# A nanobody interface on protein deglycase

## The starting pose

The starting design was a nanobody set against protein deglycase. All structures and effects described here are model predictions, untested by experiment.

Target: MAAKRALVILAKGAEEIETVVPTDLLRRAGITVTVAGLTCKGPVTCSRDVVICPDCSLEDAAKQGPYDVIVLPGGNLGAQNLAEVPQLC

Starting nanobody: QVQLAETGGGLVQPGGARTLSCAASESIASMLLIGWYRQAPGKPRELVAEIYIDGAIKYGDSLKGRFTISRDNAANTVNLQMNNLAPEDTALYYCNALGIEGLRLEFYWGQGTQVTVSS

Structure prediction before any mutation:
């Protein structure tokens, strides 16, 4: 069986359970899981103030694809209110 | 397959202003990031500005605060306001996006729009 690869996209305000549980279960199943920070590779504060350190940035993860599954934790990818302020990692 | 189309290029006098627009064939609200790169003759392509899906914005280092990126979800466009243009801003400006297509992350590029600042 060819090795399977998963991507978990992690943005500020993400649901911790929806980030950590799929990562844990997929890794227990022998799947290579990359947790990628949406904007950068630095620590991400999630919806309940748990801080999670991604494995890399999303842009880095995109260069390392393709993936067999992509997980989109809730709380961050449906936001439509924009802060048009420059942001650095 | 997302299509990106740039408009607004052309000839501009030094000190002038111009707005570039990028129209997308699919919703820009679903793009993980969307923005602008530029390439002057003989130089590598460089980031101008990009907006992430959560609203975070990143600008290229060389812009000196003269450029502003914005997203218009109703028009489904991403716009680049360029002020105080100088000859060094002469370049082919590309719209760029990163989206999810099936189980893959895909980068999309427009054909580019030329901005020429005449001295």
């Amino acid at each position: 069986m060819a090795a399977k690869r998963a991507l978990v996209i992690l943005a500020k305000g993400a649901e911790e359970i929806e980030t950590v549980v799929p990562t844990d279960l997929l890794r227990r199943a022998g799947i290579t899981v990359t947790v990628a920070g949406l904007t950068c590779k630095g620590p991400v504060t999630c919806s309940r103030d748990v801080v999670i350190c991604p494995d890399c940035s999303l842009e880095d993860a995109a260069k390392q694809g393709p993936y067999d599954v992509i997980v989109l934790p809730g709380g961050n990818l449906g936001a439509q209110n924009l802060a048009e302020v420059p942001q650095l990692c | 397959q997302v299509q990106l189309a740039e408009t607004g290029g052309g000839l501009v006098q030094p000190g002038g202003a111009r707005t570039l627009s990028c129209a997308a064939s699919e919703s820009i609200a679903s793009m993980l990031l969307i923005g602008w790169y530029r390439q002057a003759p003989g130089k590598p392509r460089e980031l101008v500005a990009e907006i992430y899906i959560d609203g975070a914005i990143k600008y290229g280092d060389s812009l000196k605060g003269r450029f502003t990126i914005s997203r218009d979800n109703a028009a489904n466009t991403v716009n680049l306001q360029m002020n105080n243009l100088a000859p060094e801003d002469t370049a082919l400006y590309y719209c760029n996006a990163l989206g999810i297509e099936g189980l893959r992350l895909e980068f999309y590029w427009g054909q580019g729009t030329q901005v020429t600042v005449s001295s």

Residues are numbered sequentially along each chain, without antibody-specific numbering. The binder's CDR1 rested on target I9, L58 and E59, while CDR2 covered the L38–T39 loop and reached L77 and Q87. CDR3 lay across a largely hydrophobic surface including L7, A62, I70 and L72. Each step made binder substitutions in the current lead, initially this design.

## CDR2 and the flanking loops

The first step, L32G+Y52W, replaced a CDR1 leucine touching target I9 and L58, and a CDR2 tyrosine that lay on L38 and T39 and hydrogen-bonded to E59. The variant was predicted to bind far less tightly. No reliable pose emerged; glycine may have left a cavity, or tryptophan crowded the loop.

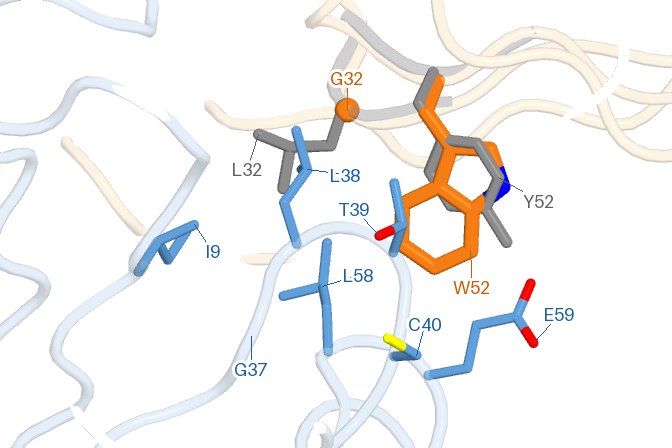
L32G+Y52W overlaid on the earlier pose near target I9, L38 and E59, with old side chains gray, new ones orange and target residues blue. Here and below, any dashes link polar atoms that lie close in one sampled model; the description keeps to bonds found in a majority of the models.

D54H+L103P changed residues touching target L38 and D68, respectively. Versus the current lead, this was probably a much weaker binder. It could not be placed confidently, leaving the cause unresolved.

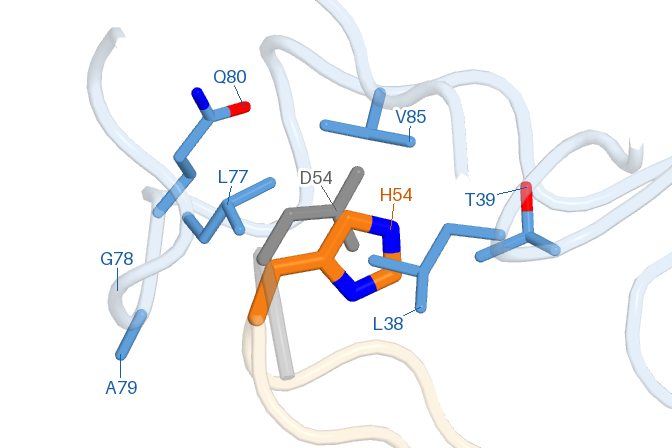
D54H beside target L38, T39 and L77.

Y52H+K58Y altered the tyrosine on target L38 and T39 and a lysine grazing E59. The pair was predicted to be strongly affinity-reducing. The pose was uncertain; histidine may have covered L38 less well.

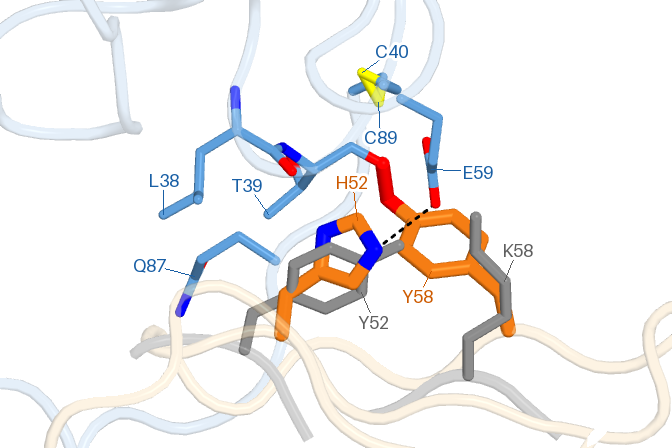
Y52H+K58Y near target L38, T39 and E59.

D54E+L98P lengthened the aspartate on target L38 and replaced a CDR3 leucine against L58 and A62. Computed binding fell sharply. No dependable pose was found, perhaps because proline distorted CDR3.

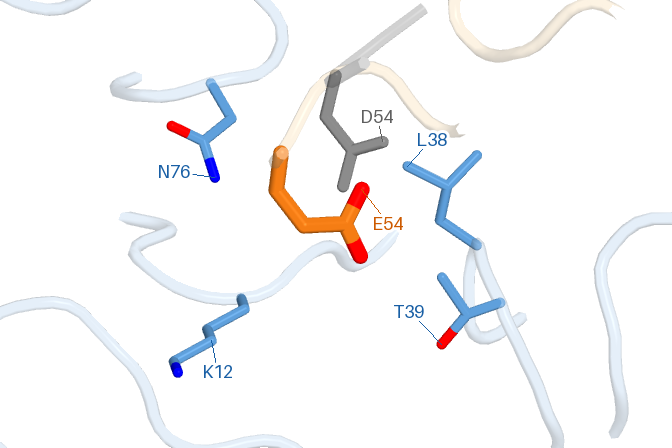
D54E beside target K12, L38 and T39.

In I53M+A56T+L103N+E106V, I53 had touched target L38 and L77, A56 Q87, and L103 D68; E106 had no steady partner. In silico, affinity rose, and the variant became the current lead. M53 reached L72 and L77, T56 met T39, and N103 hydrogen-bonded to the Y67 backbone. Binder L32 gained L38 and L72, while binder E50 no longer sat near the like-charged target E59. Better packing and less repulsion plausibly outweighed some lost CDR3 contacts, but no substitution could be credited alone.

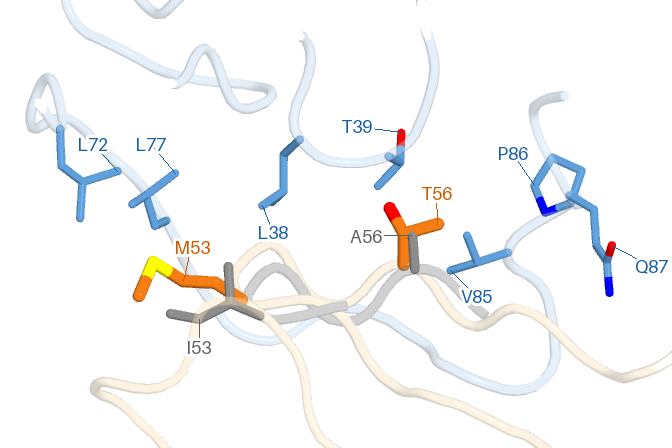
I53M+A56T among target T39, L72, L77 and Q87.

Y52T+K58D shortened the side chain on target L38 and T39 and reversed a charge now touching Q87. The modelled complex was much less tightly bound. Its geometry was unreliable, though losing the aromatic ring was a plausible cause.

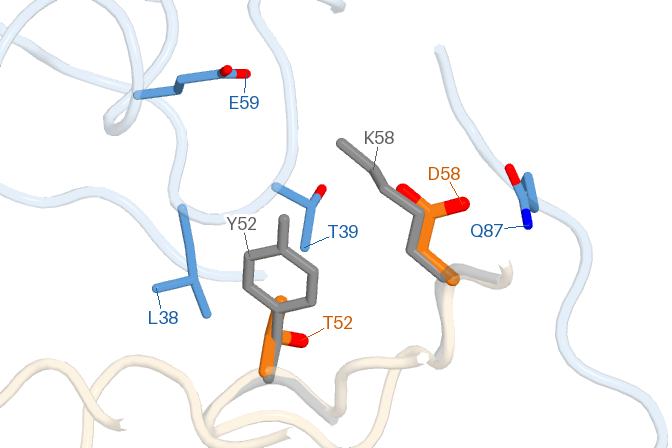
Y52T+K58D overlaid on the earlier pose near target L38, T39 and Q87.

## CDR2 and the G78–Q87 stretch

D54E+G55L enlarged an aspartate against target K12 and L38 and a glycine skimming G78, L82 and V85. This was probably a weaker binder than the current lead. E54 added A11 and L55 met A79, but binder L32 lost L72 and K58 lost Q87. The added bulk may have displaced neighbouring contacts.

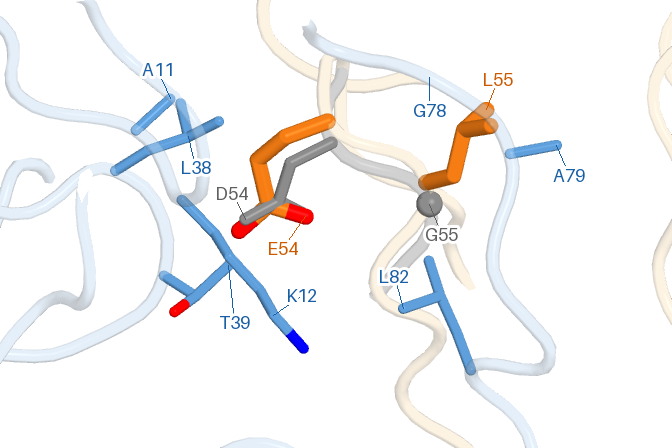
D54E+G55L near target A11, K12, L38 and A79.

G55D+F107Y changed that same glycine and a CDR3 phenylalanine by then lacking steady contact. The pair was predicted to enhance affinity and was carried forward. D55 rested against target L82, while Y107 remained unengaged. The added contact may have helped, although the substitutions were not separated.

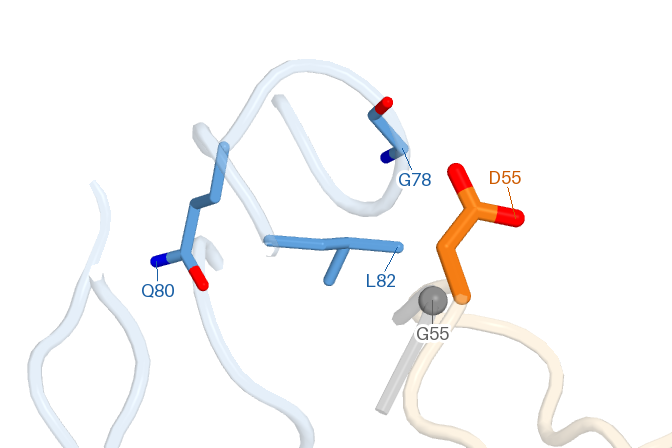
G55D beside target G78, Q80 and L82.

Y52S+T56W replaced the tyrosine on target L38 and T39 and a threonine that touched T39 and hydrogen-bonded to K12. Predicted binding dropped steeply. S52 kept only L38; W56 reached P86 and Q87 but lacked the K12 bond, and binder N103 lost its bond to Y67. The new bulk apparently could not compensate.

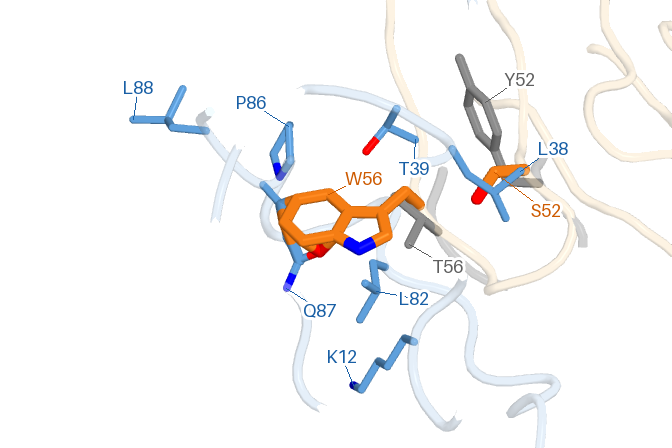
Y52S+T56W near target K12, L38, T39 and Q87.

## The K12 loop and the Y67–L72 segment

D54N+N103L altered two residues hydrogen-bonded to target backbone, D54 at K12 and N103 at Y67 and D68. In silico, affinity fell greatly. N54 lost K12, and L103 bonded only to Y67, through its own backbone. Binder L32 and M53 both left L72, suggesting that polar anchoring and hydrophobic packing were linked.

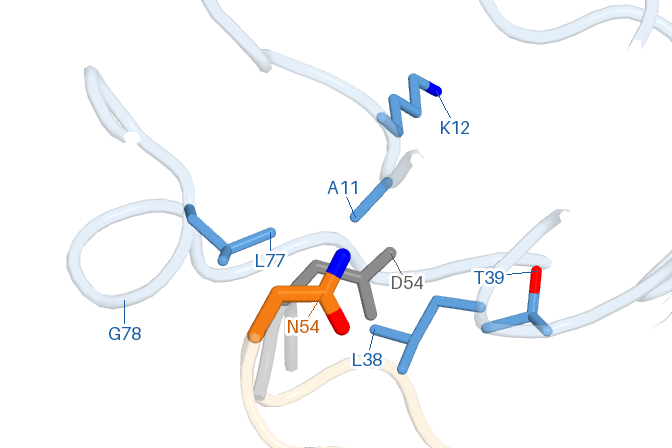
D54N near target K12, L38 and L77.

Y52L+D55P+I100V+N103D changed residues contacting, in order, target L38 and T39; L82; I70 and L72; and Y67 and D68. The complex was predicted to be far less tightly bound. No trustworthy pose resulted, although an aspartate beside target D68 could have introduced repulsion.

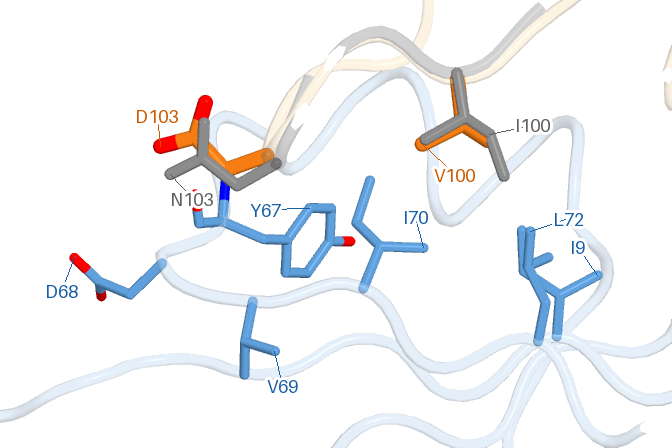
I100V+N103D near target Y67, D68, I70 and L72.

In L32V+D55L+I57L+R104M, L32 had lain against target I9, L38 and L72, and D55 against L82, while I57 and R104 only brushed Q87 and I70. Versus the current lead, the variant was probably weaker. L55 and L57 gained backbone hydrogen bonds along V85–Q87, but V32 only grazed L38 and L58. Those peripheral gains seemingly did not repay the lost central packing.

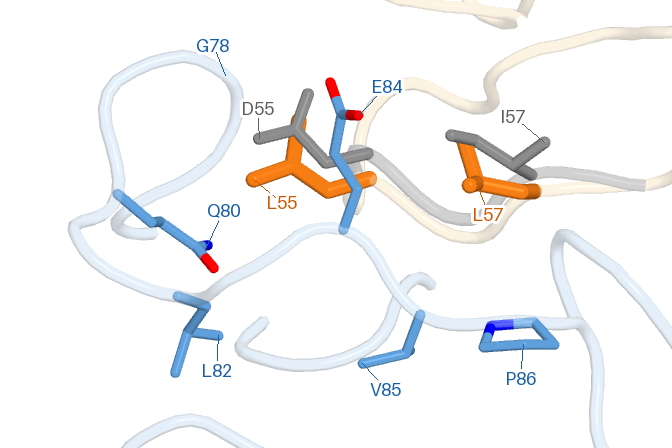
D55L+I57L along target L82, E84 and V85.

Y52W+N103Y enlarged the residues on target L38 and T39 and on the Y67–D68 backbone. The computed effect was a large loss of affinity. W52 kept both partners, whereas Y103 touched D68 and V69 without the hydrogen bonds. Either the lost bonds or poorly accommodated rings could have been responsible.

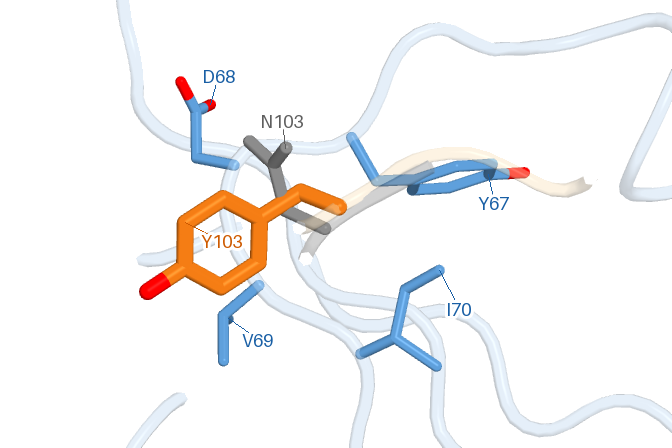
N103Y beside target Y67, D68 and V69.

D55N+I100S neutralized the aspartate on target L82 and replaced the isoleucine on I70 and L72. Modelled binding went far down. N55 kept L82, but S100 held no steady contact, and binder L32 and M53 lost L72. Serine was probably too small and polar for this hydrophobic patch.

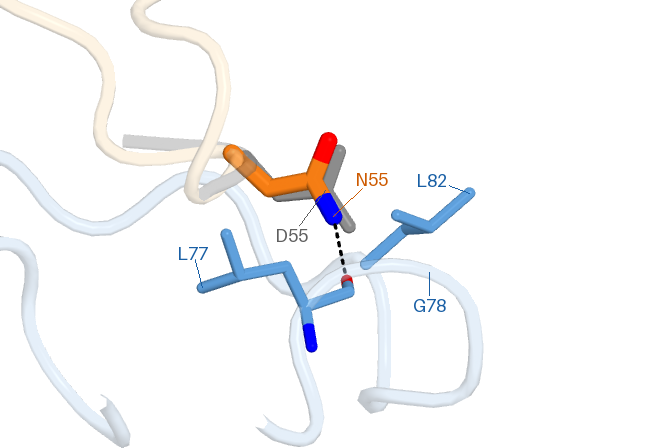
D55N near target L77, G78 and L82.

D55I+N103I placed isoleucines where polar residues had met target L82 and the Y67–D68 backbone. In silico, affinity declined markedly. I55 shifted to Q80, I103 touched D68 without hydrogen bonding, and binder L32 lost L72. Branched hydrophobic side chains may have fitted these sites poorly.

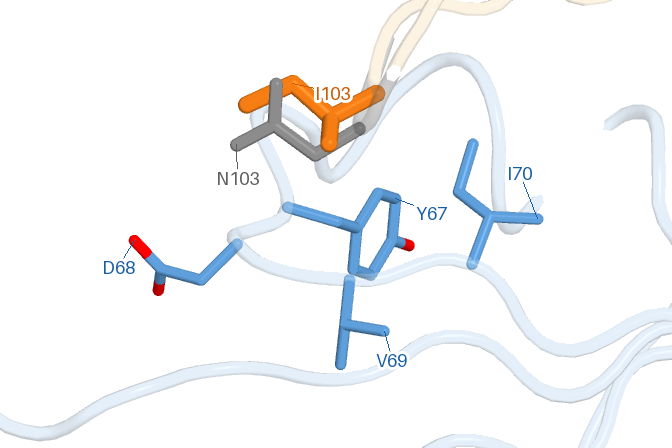
N103I beside target Y67, D68 and V69.

D55S+N103P revisited the same residues, on target L82 and Y67–D68. The variant was predicted to bind about as tightly as the current lead, which was retained. S55 hydrogen-bonded to the G78 backbone, P103 lay against D68, and binder Y59 gained E84. The N103 bonds thus seemed dispensable here, perhaps offset by the new contacts or proline's rigidity.

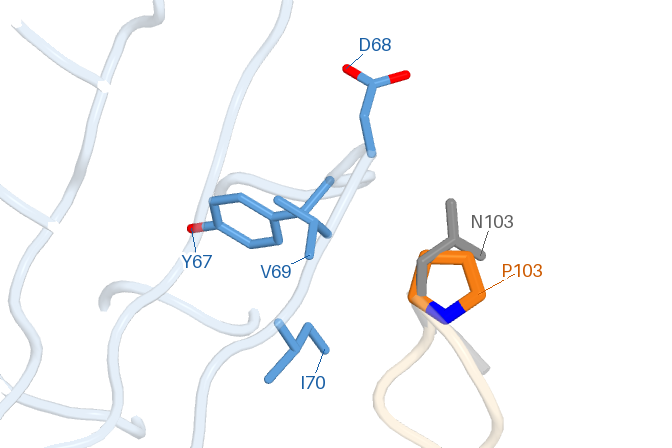
N103P beside target Y67, D68 and V69.

D54S+I57R replaced the aspartate bonded to the target K12 backbone and an isoleucine brushing Q87. Versus the current lead, this was probably a far weaker binder. S54 formed a backbone hydrogen bond with L77 instead, R57 found no steady partner, and binder L32 and M53 lost L72. As with D54N, leaving K12 may have shifted CDR2.

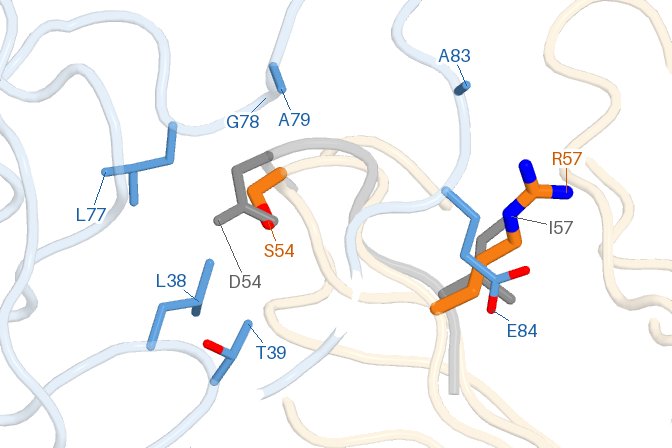
D54S+I57R near target L38, L77 and E84.

## CDR1

I28V+L33H changed two CDR1 residues without steady target contacts in the current lead. The pair was predicted to enhance affinity and was kept. Neither new residue engaged the target, though binder L32 gained L58 and D55 lost L82. The contacts did not clearly explain the gain.

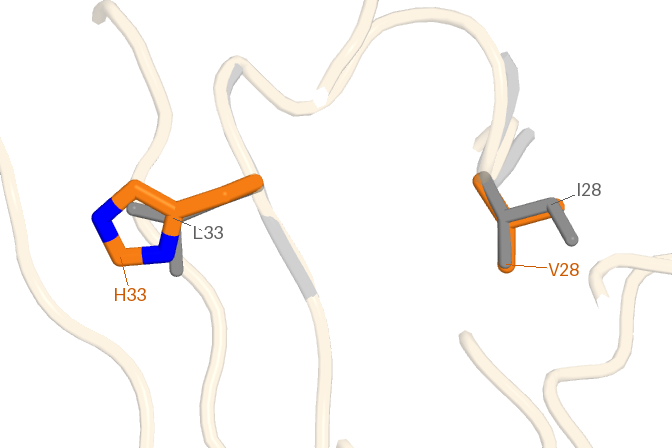
I28V+L33H, with no target residue close enough to be drawn.

## What the target asks of a binder

The best design overall carried I28V+L33H+I53M+G55D+A56T+L103N+E106V+F107Y. It had a confidently modelled interface and was predicted to bind far better than the starting nanobody.

Final nanobody: QVQLAETGGGLVQPGGARTLSCAASESVASMLHIGWYRQAPGKPRELVAEIYMDDTIKYGDSLKGRFTISRDNAANTVNLQMNNLAPEDTALYYCNALGIEGNRLVYYWGQGTQVTVSS

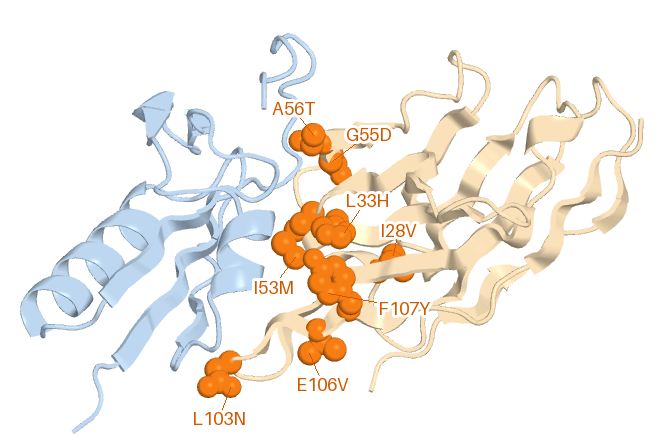
The final complex, with the target pale blue, the binder pale orange and side chains differing from the start as orange spheres.

Because substitutions always came in groups, preferences at individual positions remain inferences. The predictions favor a hydrophobic centre of sizeable side chains: binder L32 on target I9, L38, L58 and L72; M53 on L72 and L77; L98 on L58; I100 on I70; and L105 on L7, A62 and I70.

Around it, they favor tyrosine at binder position 52 over target L38 and T39, and aspartate at 54 bonding to the K12 backbone; every variant replacing either ranked lower. Small polar residues appeared to suit 55 and 56, near target G78 and T39. Position 103 favored asparagine against the Y67–D68 backbone, with proline tolerated alongside S55.

The predictions argue against shrinking binder L32 or I100, placing bulky hydrophobic residues at 55, 56 or 103, and trading central packing for extra contacts along target E84–Q87.